Mutating a nanobody against streptococcal ADP-ribose pyrophosphatase

The starting design was a nanobody modelled against ADP-ribose pyrophosphatase from Streptococcus. Its CDR1 and CDR2 loops met a largely acidic surface, while CDR3 lay against target lysines. All structures and binding outcomes here are predictions, with no experimental measurements behind them.

Target sequence: MIFHNGAVCVLAVTDEQKLILVKQYRKAIEAVSYEIPAGKLEVGENTDPVAAALRELEEETAYTGKLELLYDFYSAIGFCNEKLKLYRASDLTKVENPRPQDEDETLEVLEVSLEEAKELIQSGHICDAKTIMAVQYWELQKK

Starting nanobody: QVQLVESGGGLVQPGRSLRLSCAASGYITTPKRMAWYRQAPGKQRELVASIGRRGRTNYADSVKGRFTISRDNGKNTVYLQMNSLKPEDTAVYYCNVNDDDYWGQGTQVTVSS

Predicted starting complex, target first:
Amino acid sequence: MIFHNGAVCVLAVTDEQKLILVKQYRKAIEAVSYEIPAGKLEVGENTDPVAAALRELEEETAYTGKLELLYDFYSAIGFCNEKLKLYRASDLTKVENPRPQDEDETLEVLEVSLEEAKELIQSGHICDAKTIMAVQYWELQKK
Amino acid sequence: QVQLVESGGGLVQPGRSLRLSCAASGYITTPKRMAWYRQAPGKQRELVASIGRRGRTNYADSVKGRFTISRDNGKNTVYLQMNSLKPEDTAVYYCNVNDDDYWGQGTQVTVSS
């Protein structure tokens, strides 16, 4: 598996205290998972991962905001050198979808409460490390 | 069950055009990202172009101005219009969805004088 370019992901919580998740079919598990917005860094993006994370957030969810790095970590250090950068978004605002053919994509975005996110972890709909990490960080911030 | 089916490759002379397509069937959701990669014999697979759900594109420097990626979200299909083809564009072209490590057969493009 090739994950040498690294990836970015975003913990985004709205003013209504809802975590933004996206539905994504993952061939490796043959199921839809619910994940925080994320994407691979593309060629040339290694020098500006903040801009890449903002673009991924906007592309996947139509939200924009201000990003702060929370964690920079290896996802599977025992066998892969992929690094992930987890950002926290603040000052979230939603831009309108500028393209009519993209109107159905809102079915791919979820906004869930902390308790709903924890239920999704228990049921297995949230099943990836970066998303569990983000939910746990969010819970700690509320304490 | 998801499936990726690439088509549209062929043998062409330099300077000609080809249009590739890839149907991504079995996905429950609209893919957040679709992309074309290519692999020449003895080389690593490399990104050619990608397009996001909202139409944001990215291109490898070697194809900018010659290739255009597009997608049809209603059909979960991605296209690659390849103009001004050069011998160095010769490769098997693969589509990719959501950055998964999952690949179809690919479609061969051969540019030869």

Numbering runs sequentially along each chain rather than by an antibody scheme. Binder K32, R54 and R56 formed salt bridges with target E60, E105 and E45, respectively, and binder Y27 rested on target Y25. This design served as the current lead until a variant outranked it.

In trial 1, T30R+S50A+R53Y+D99S was very harmful to predicted binding. Binder T30 and R53 had contacted target E108, S50 had grazed target E42, and D99 had lain against target K40. The variant could not be placed reliably, so its contacts offered no explanation.

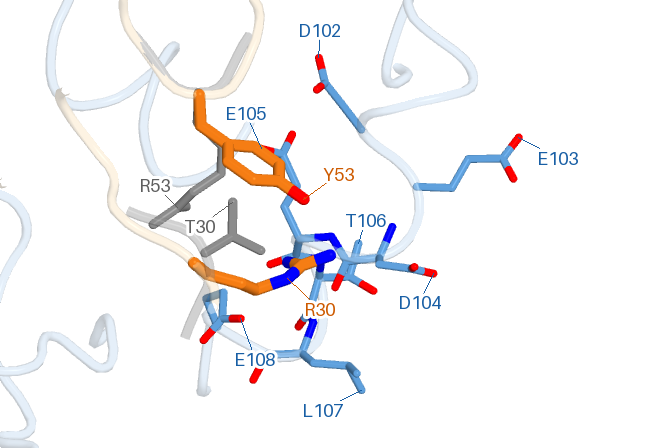
R53Y and T30R laid onto the earlier pose near target D102 to E108, with old side chains gray, new ones orange and target residues blue. Here and below, any dashes link polar atoms that lie close in one sampled model; the description keeps to bonds found in a majority of the models.

For trial 2, T30R+D100E, the computed call was no difference. In CDR1, R30 kept the backbone hydrogen bond to target E108 and added salt bridges with target D102 and E108. In CDR3, E100 gained a hydrogen bond to the backbone of target K27. Extra contacts did not guarantee improvement, and the starting design stayed.

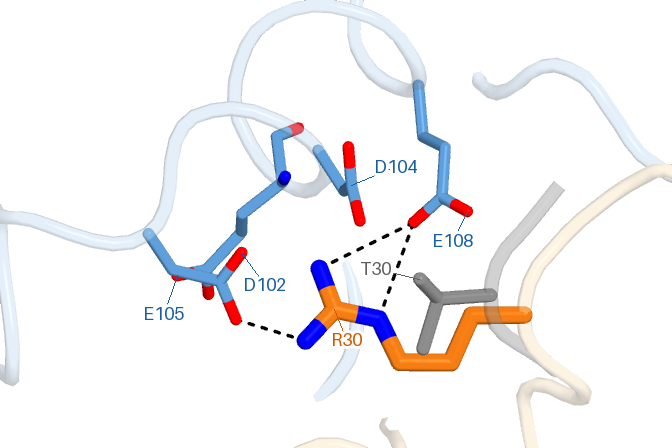
T30R with target D102, D104, E105 and E108.

Trial 3 introduced T30R+G52K+R53L+N58H, and the predicted consequence was a gain. R30 now paired with target D104. In CDR2, K52 reached target E56 with a salt bridge unavailable to glycine, L53 left target E108 to pack along E105, T106 and L107, and H58 traded a hydrogen bond to target E42 for packing on E42 and V43. Charge pairing and nonpolar packing may both have helped. This variant became the current lead.

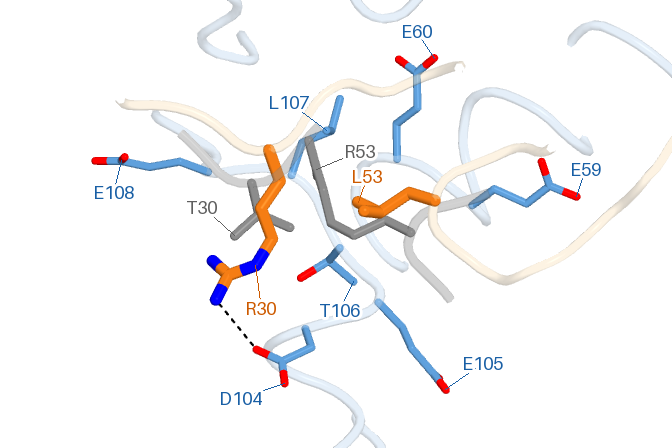
R53L and T30R with target E59, E60 and D104 to E108.

Trial 4, R56L+Y102H, was predicted to be worse than the current lead. Leucine at CDR2 position 56 lost the salt bridge to target E45 and only brushed the surface, while H102 in CDR3 still lay against target K27. The missing charge pair was the likelier cause.

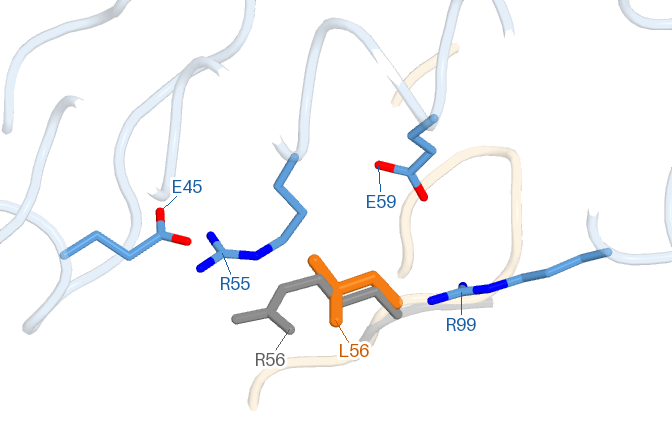
R56L with target E45, R55, E59 and R99.

In trial 5, Y27V+R54Y harmed predicted binding. The short valine in CDR1 lost the tyrosine's contact with target Y25. In CDR2, Y54 stayed against target E59 but hydrogen-bonded to the backbone of target L107 instead of E58. Lost aromatic packing or a poorly suited ring at 54 could have been responsible.

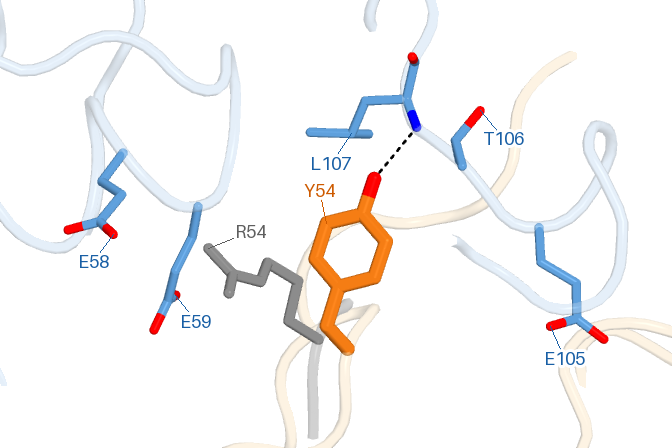
R54Y with target E58, E59 and E105 to L107.

For trial 6, R33L+R54N, the computed call was worse. Leucine at CDR1 position 33 gave up a salt bridge with target E42, and N54 only skimmed target E59, R99 and E105. The pose shifted and binder R56 lost target E45, suggesting that the disruption spread beyond the mutated sites.

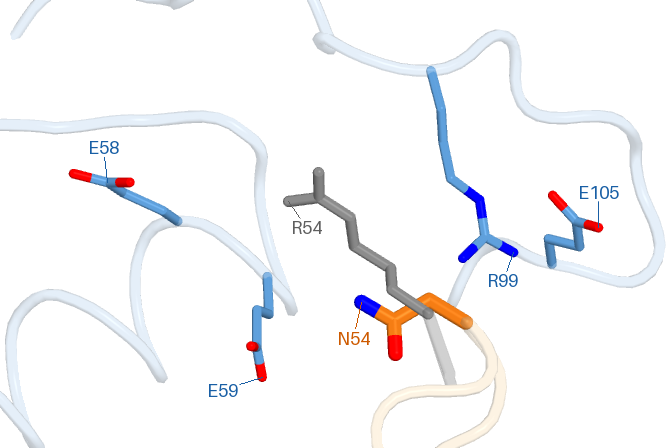
R54N with target E58, E59, R99 and E105.

Trial 7 made I28A+D100E, for a predicted gain. In CDR1, A28 touched target Y25 where isoleucine had touched target V32, and binder K32 regained its hydrogen bond to target Q24. E100 kept its hold on target K27 but lost the salt bridge to target R26. The smaller residue at 28 may have let the loop settle, though its effect was not isolated. This became the current lead.

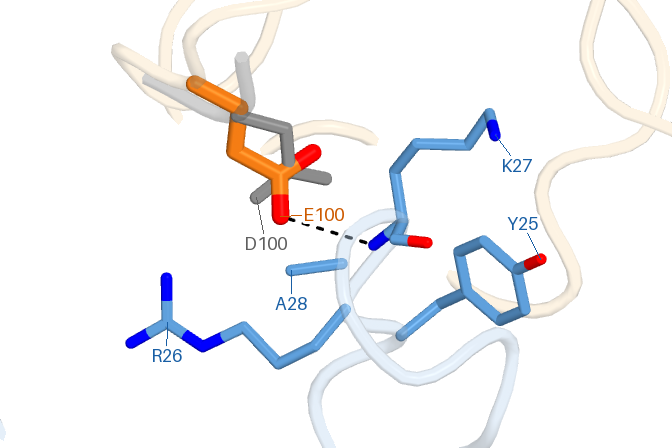
D100E with target Y25, R26, K27 and A28.

Trial 8, R30Y+R56Y+H58W+E100D, was predicted to be far worse than the current lead. Y56 made hydrogen bonds but forfeited salt bridges with target E45, E56 and E59, plausibly the main cost. Y30 moved from target D104 to E105 and E108. W58 gained a hydrogen bond to the backbone of target V43, while D100 lost its own to target K27.

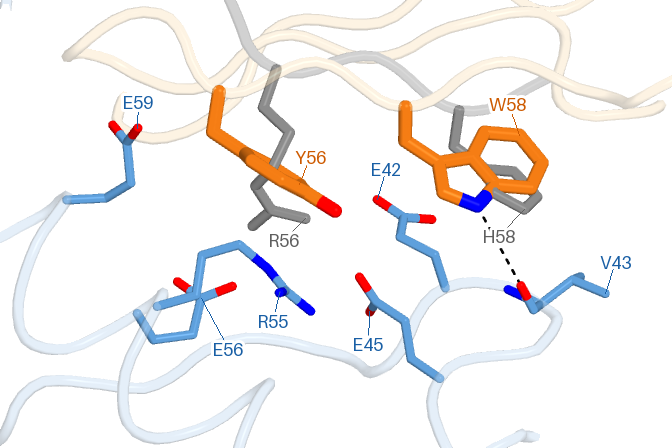
R56Y and H58W with target E42, V43, E45, R55, E56 and E59.

In trial 9, R30V+R54G was inconsequential for predicted binding. V30 packed against target T106 and L107 instead of D104, and G54 gave up contact with target E59. Neither arginine appeared essential, although opposing effects could have cancelled. The current lead was retained.

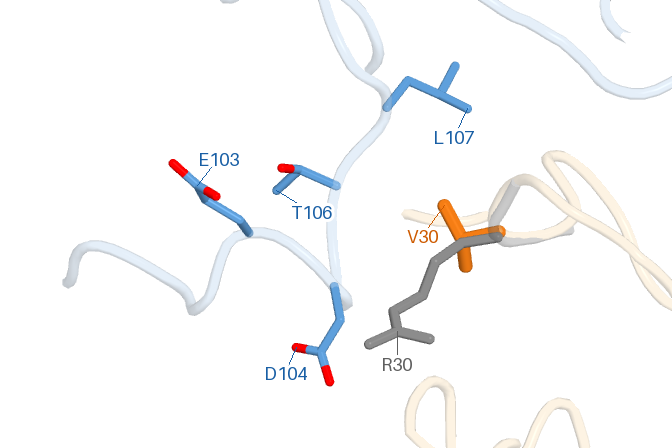
R30V with target E103, D104, T106 and L107.

For trial 10, R33L+R54F, the computed call was far worse. F54 touched target E59 and R99, but L33 again lost the salt bridge to target E42, and binder S50 lost its hydrogen bond to the same glutamate. Leaving that charge without these partners was probably costly, and the bulky ring may have contributed.

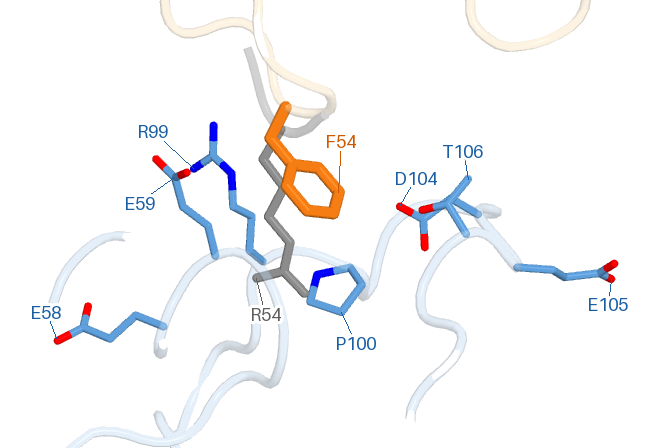
R54F with target E58, E59, R99, P100 and D104 to T106.

Trial 11 introduced R54V+N98D, and the predicted result was a gain. V54 kept contact with target E59 and added P100, whose nonpolar ring suits a compact hydrophobic neighbor. In CDR3, D98 hydrogen-bonded to target Q24, which asparagine had only grazed. Either mutation could have helped, and both passed into the current lead.

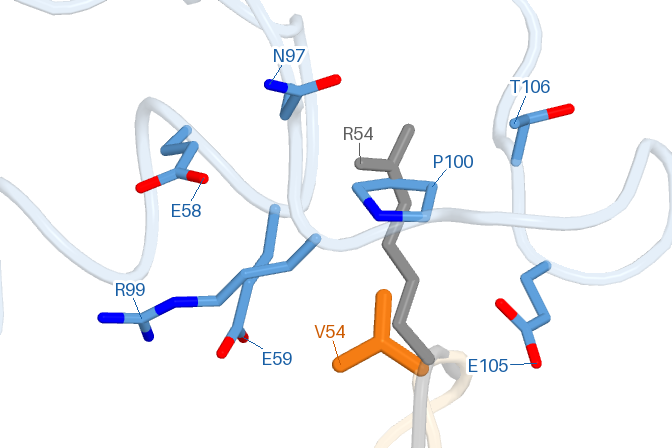
R54V with target E58, E59, R99 and P100.

Trial 12, R56V+D99L, was predicted to be far worse than the current lead. V56 lost the salt bridges to target E45, E56 and E59. In CDR3, L99 still touched target K40 but lost aspartate's salt bridge to it and hydrogen bond to target H4. Nonpolar side chains apparently could not replace these charge pairs.

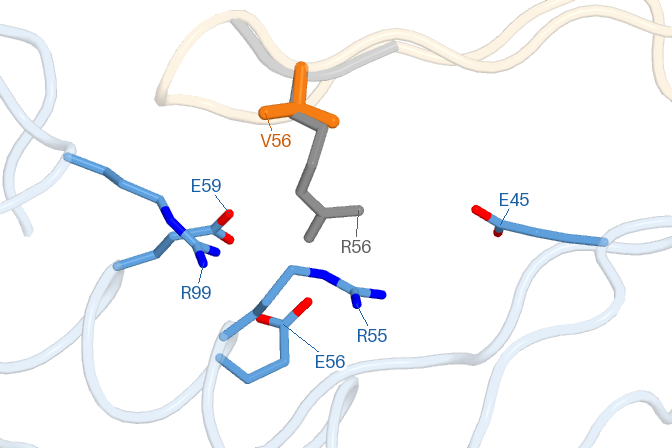
R56V with target E45, R55, E56, E59 and R99.

In trial 13, T29I+Y102R was very harmful to predicted binding. In CDR1, isoleucine kept contact with target K23 and V32 but lost Q24 and threonine's hydrogen bond to the backbone of Y25. Binder R102 put a positive charge beside target K27. Both the lost bond and the repulsion may have mattered.

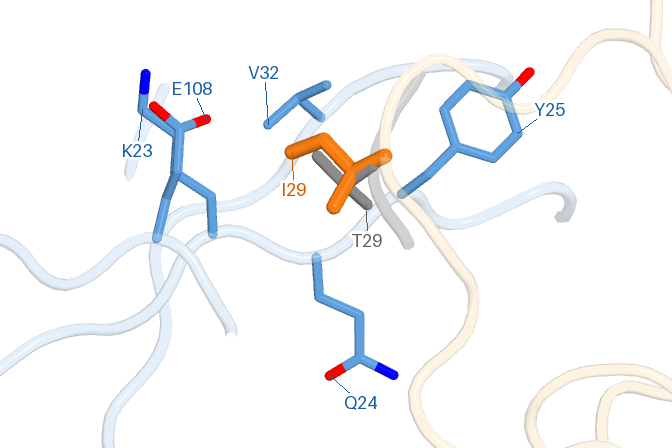
T29I with target K23, Q24, Y25, V32 and E108.

For trial 14, R33L+D99K, the computed call was far worse. L33 surrendered the salt bridge to target E42, and K99 formed one instead, at the expense of aspartate's bonds to target H4 and K40. Supplying the positive charge from another loop seemed a poor substitute for the original arrangement.

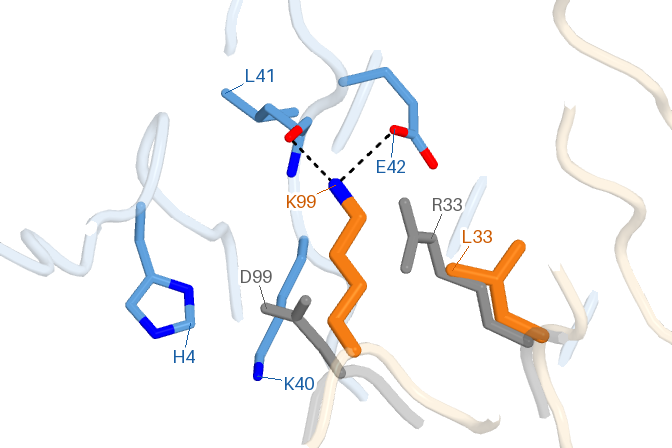
D99K and R33L with target H4, K40, L41 and E42.

Trial 15 made R56D+D99T, with a large predicted loss. No trustworthy pose emerged, so the cause could only be inferred. Aspartate would bring negative charge to target E45, E56 and E59, where arginine had paired, and threonine could not keep the salt bridge to target K40.

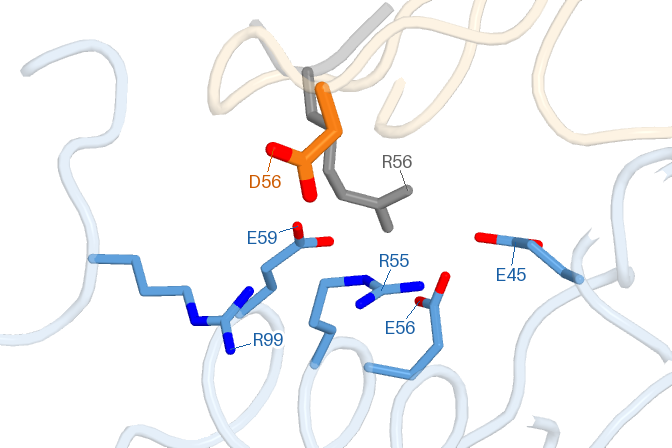
R56D with target E45, R55, E56, E59 and R99.

The best design overall came from trial 11 and carried I28A+T30R+G52K+R53L+R54V+N58H+N98D+D100E. Its predicted binding was far better than that of the starting design, and its interface was modelled with confidence.

Final nanobody: QVQLVESGGGLVQPGRSLRLSCAASGYATRPKRMAWYRQAPGKQRELVASIKLVGRTHYADSVKGRFTISRDNGKNTVYLQMNSLKPEDTAVYYCNVDDEDYWGQGTQVTVSS

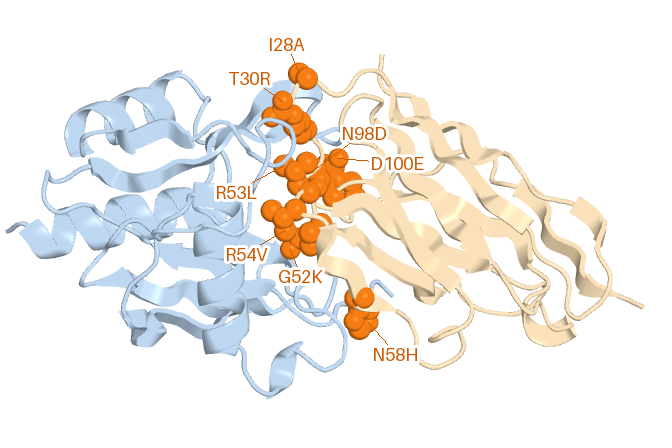
The whole final complex, with the target pale blue, the binder pale orange and side chains that differ from the start as orange spheres.

Because mutations always came in groups, the lessons for single positions are inferences. The predictions favor positive side chains facing the target's glutamates: binder R56 at E45, E56 and E59, K52 at E56, K32 at E60, and R33 at E42. They favor a negative one, binder D99, at target K40. Every variant that replaced binder R33, R56 or D99 ranked lower.

Around these charges, the predictions favor aromatic Y27, small A28 and hydrogen-bonding T29 on the binder against target Y25, with binder D98 at target Q24 and binder E100 and Y102 at target K27. Aliphatic side chains appear to suit binder 53, along target E105 to L107, and binder 54, beside target P100, while binder 30 seems to accept arginine or valine. The changes to avoid are removing or reversing the charges at binder 33, 56 and 99 and, less certainly, placing an aromatic ring at binder 54 or a positive charge beside target K27.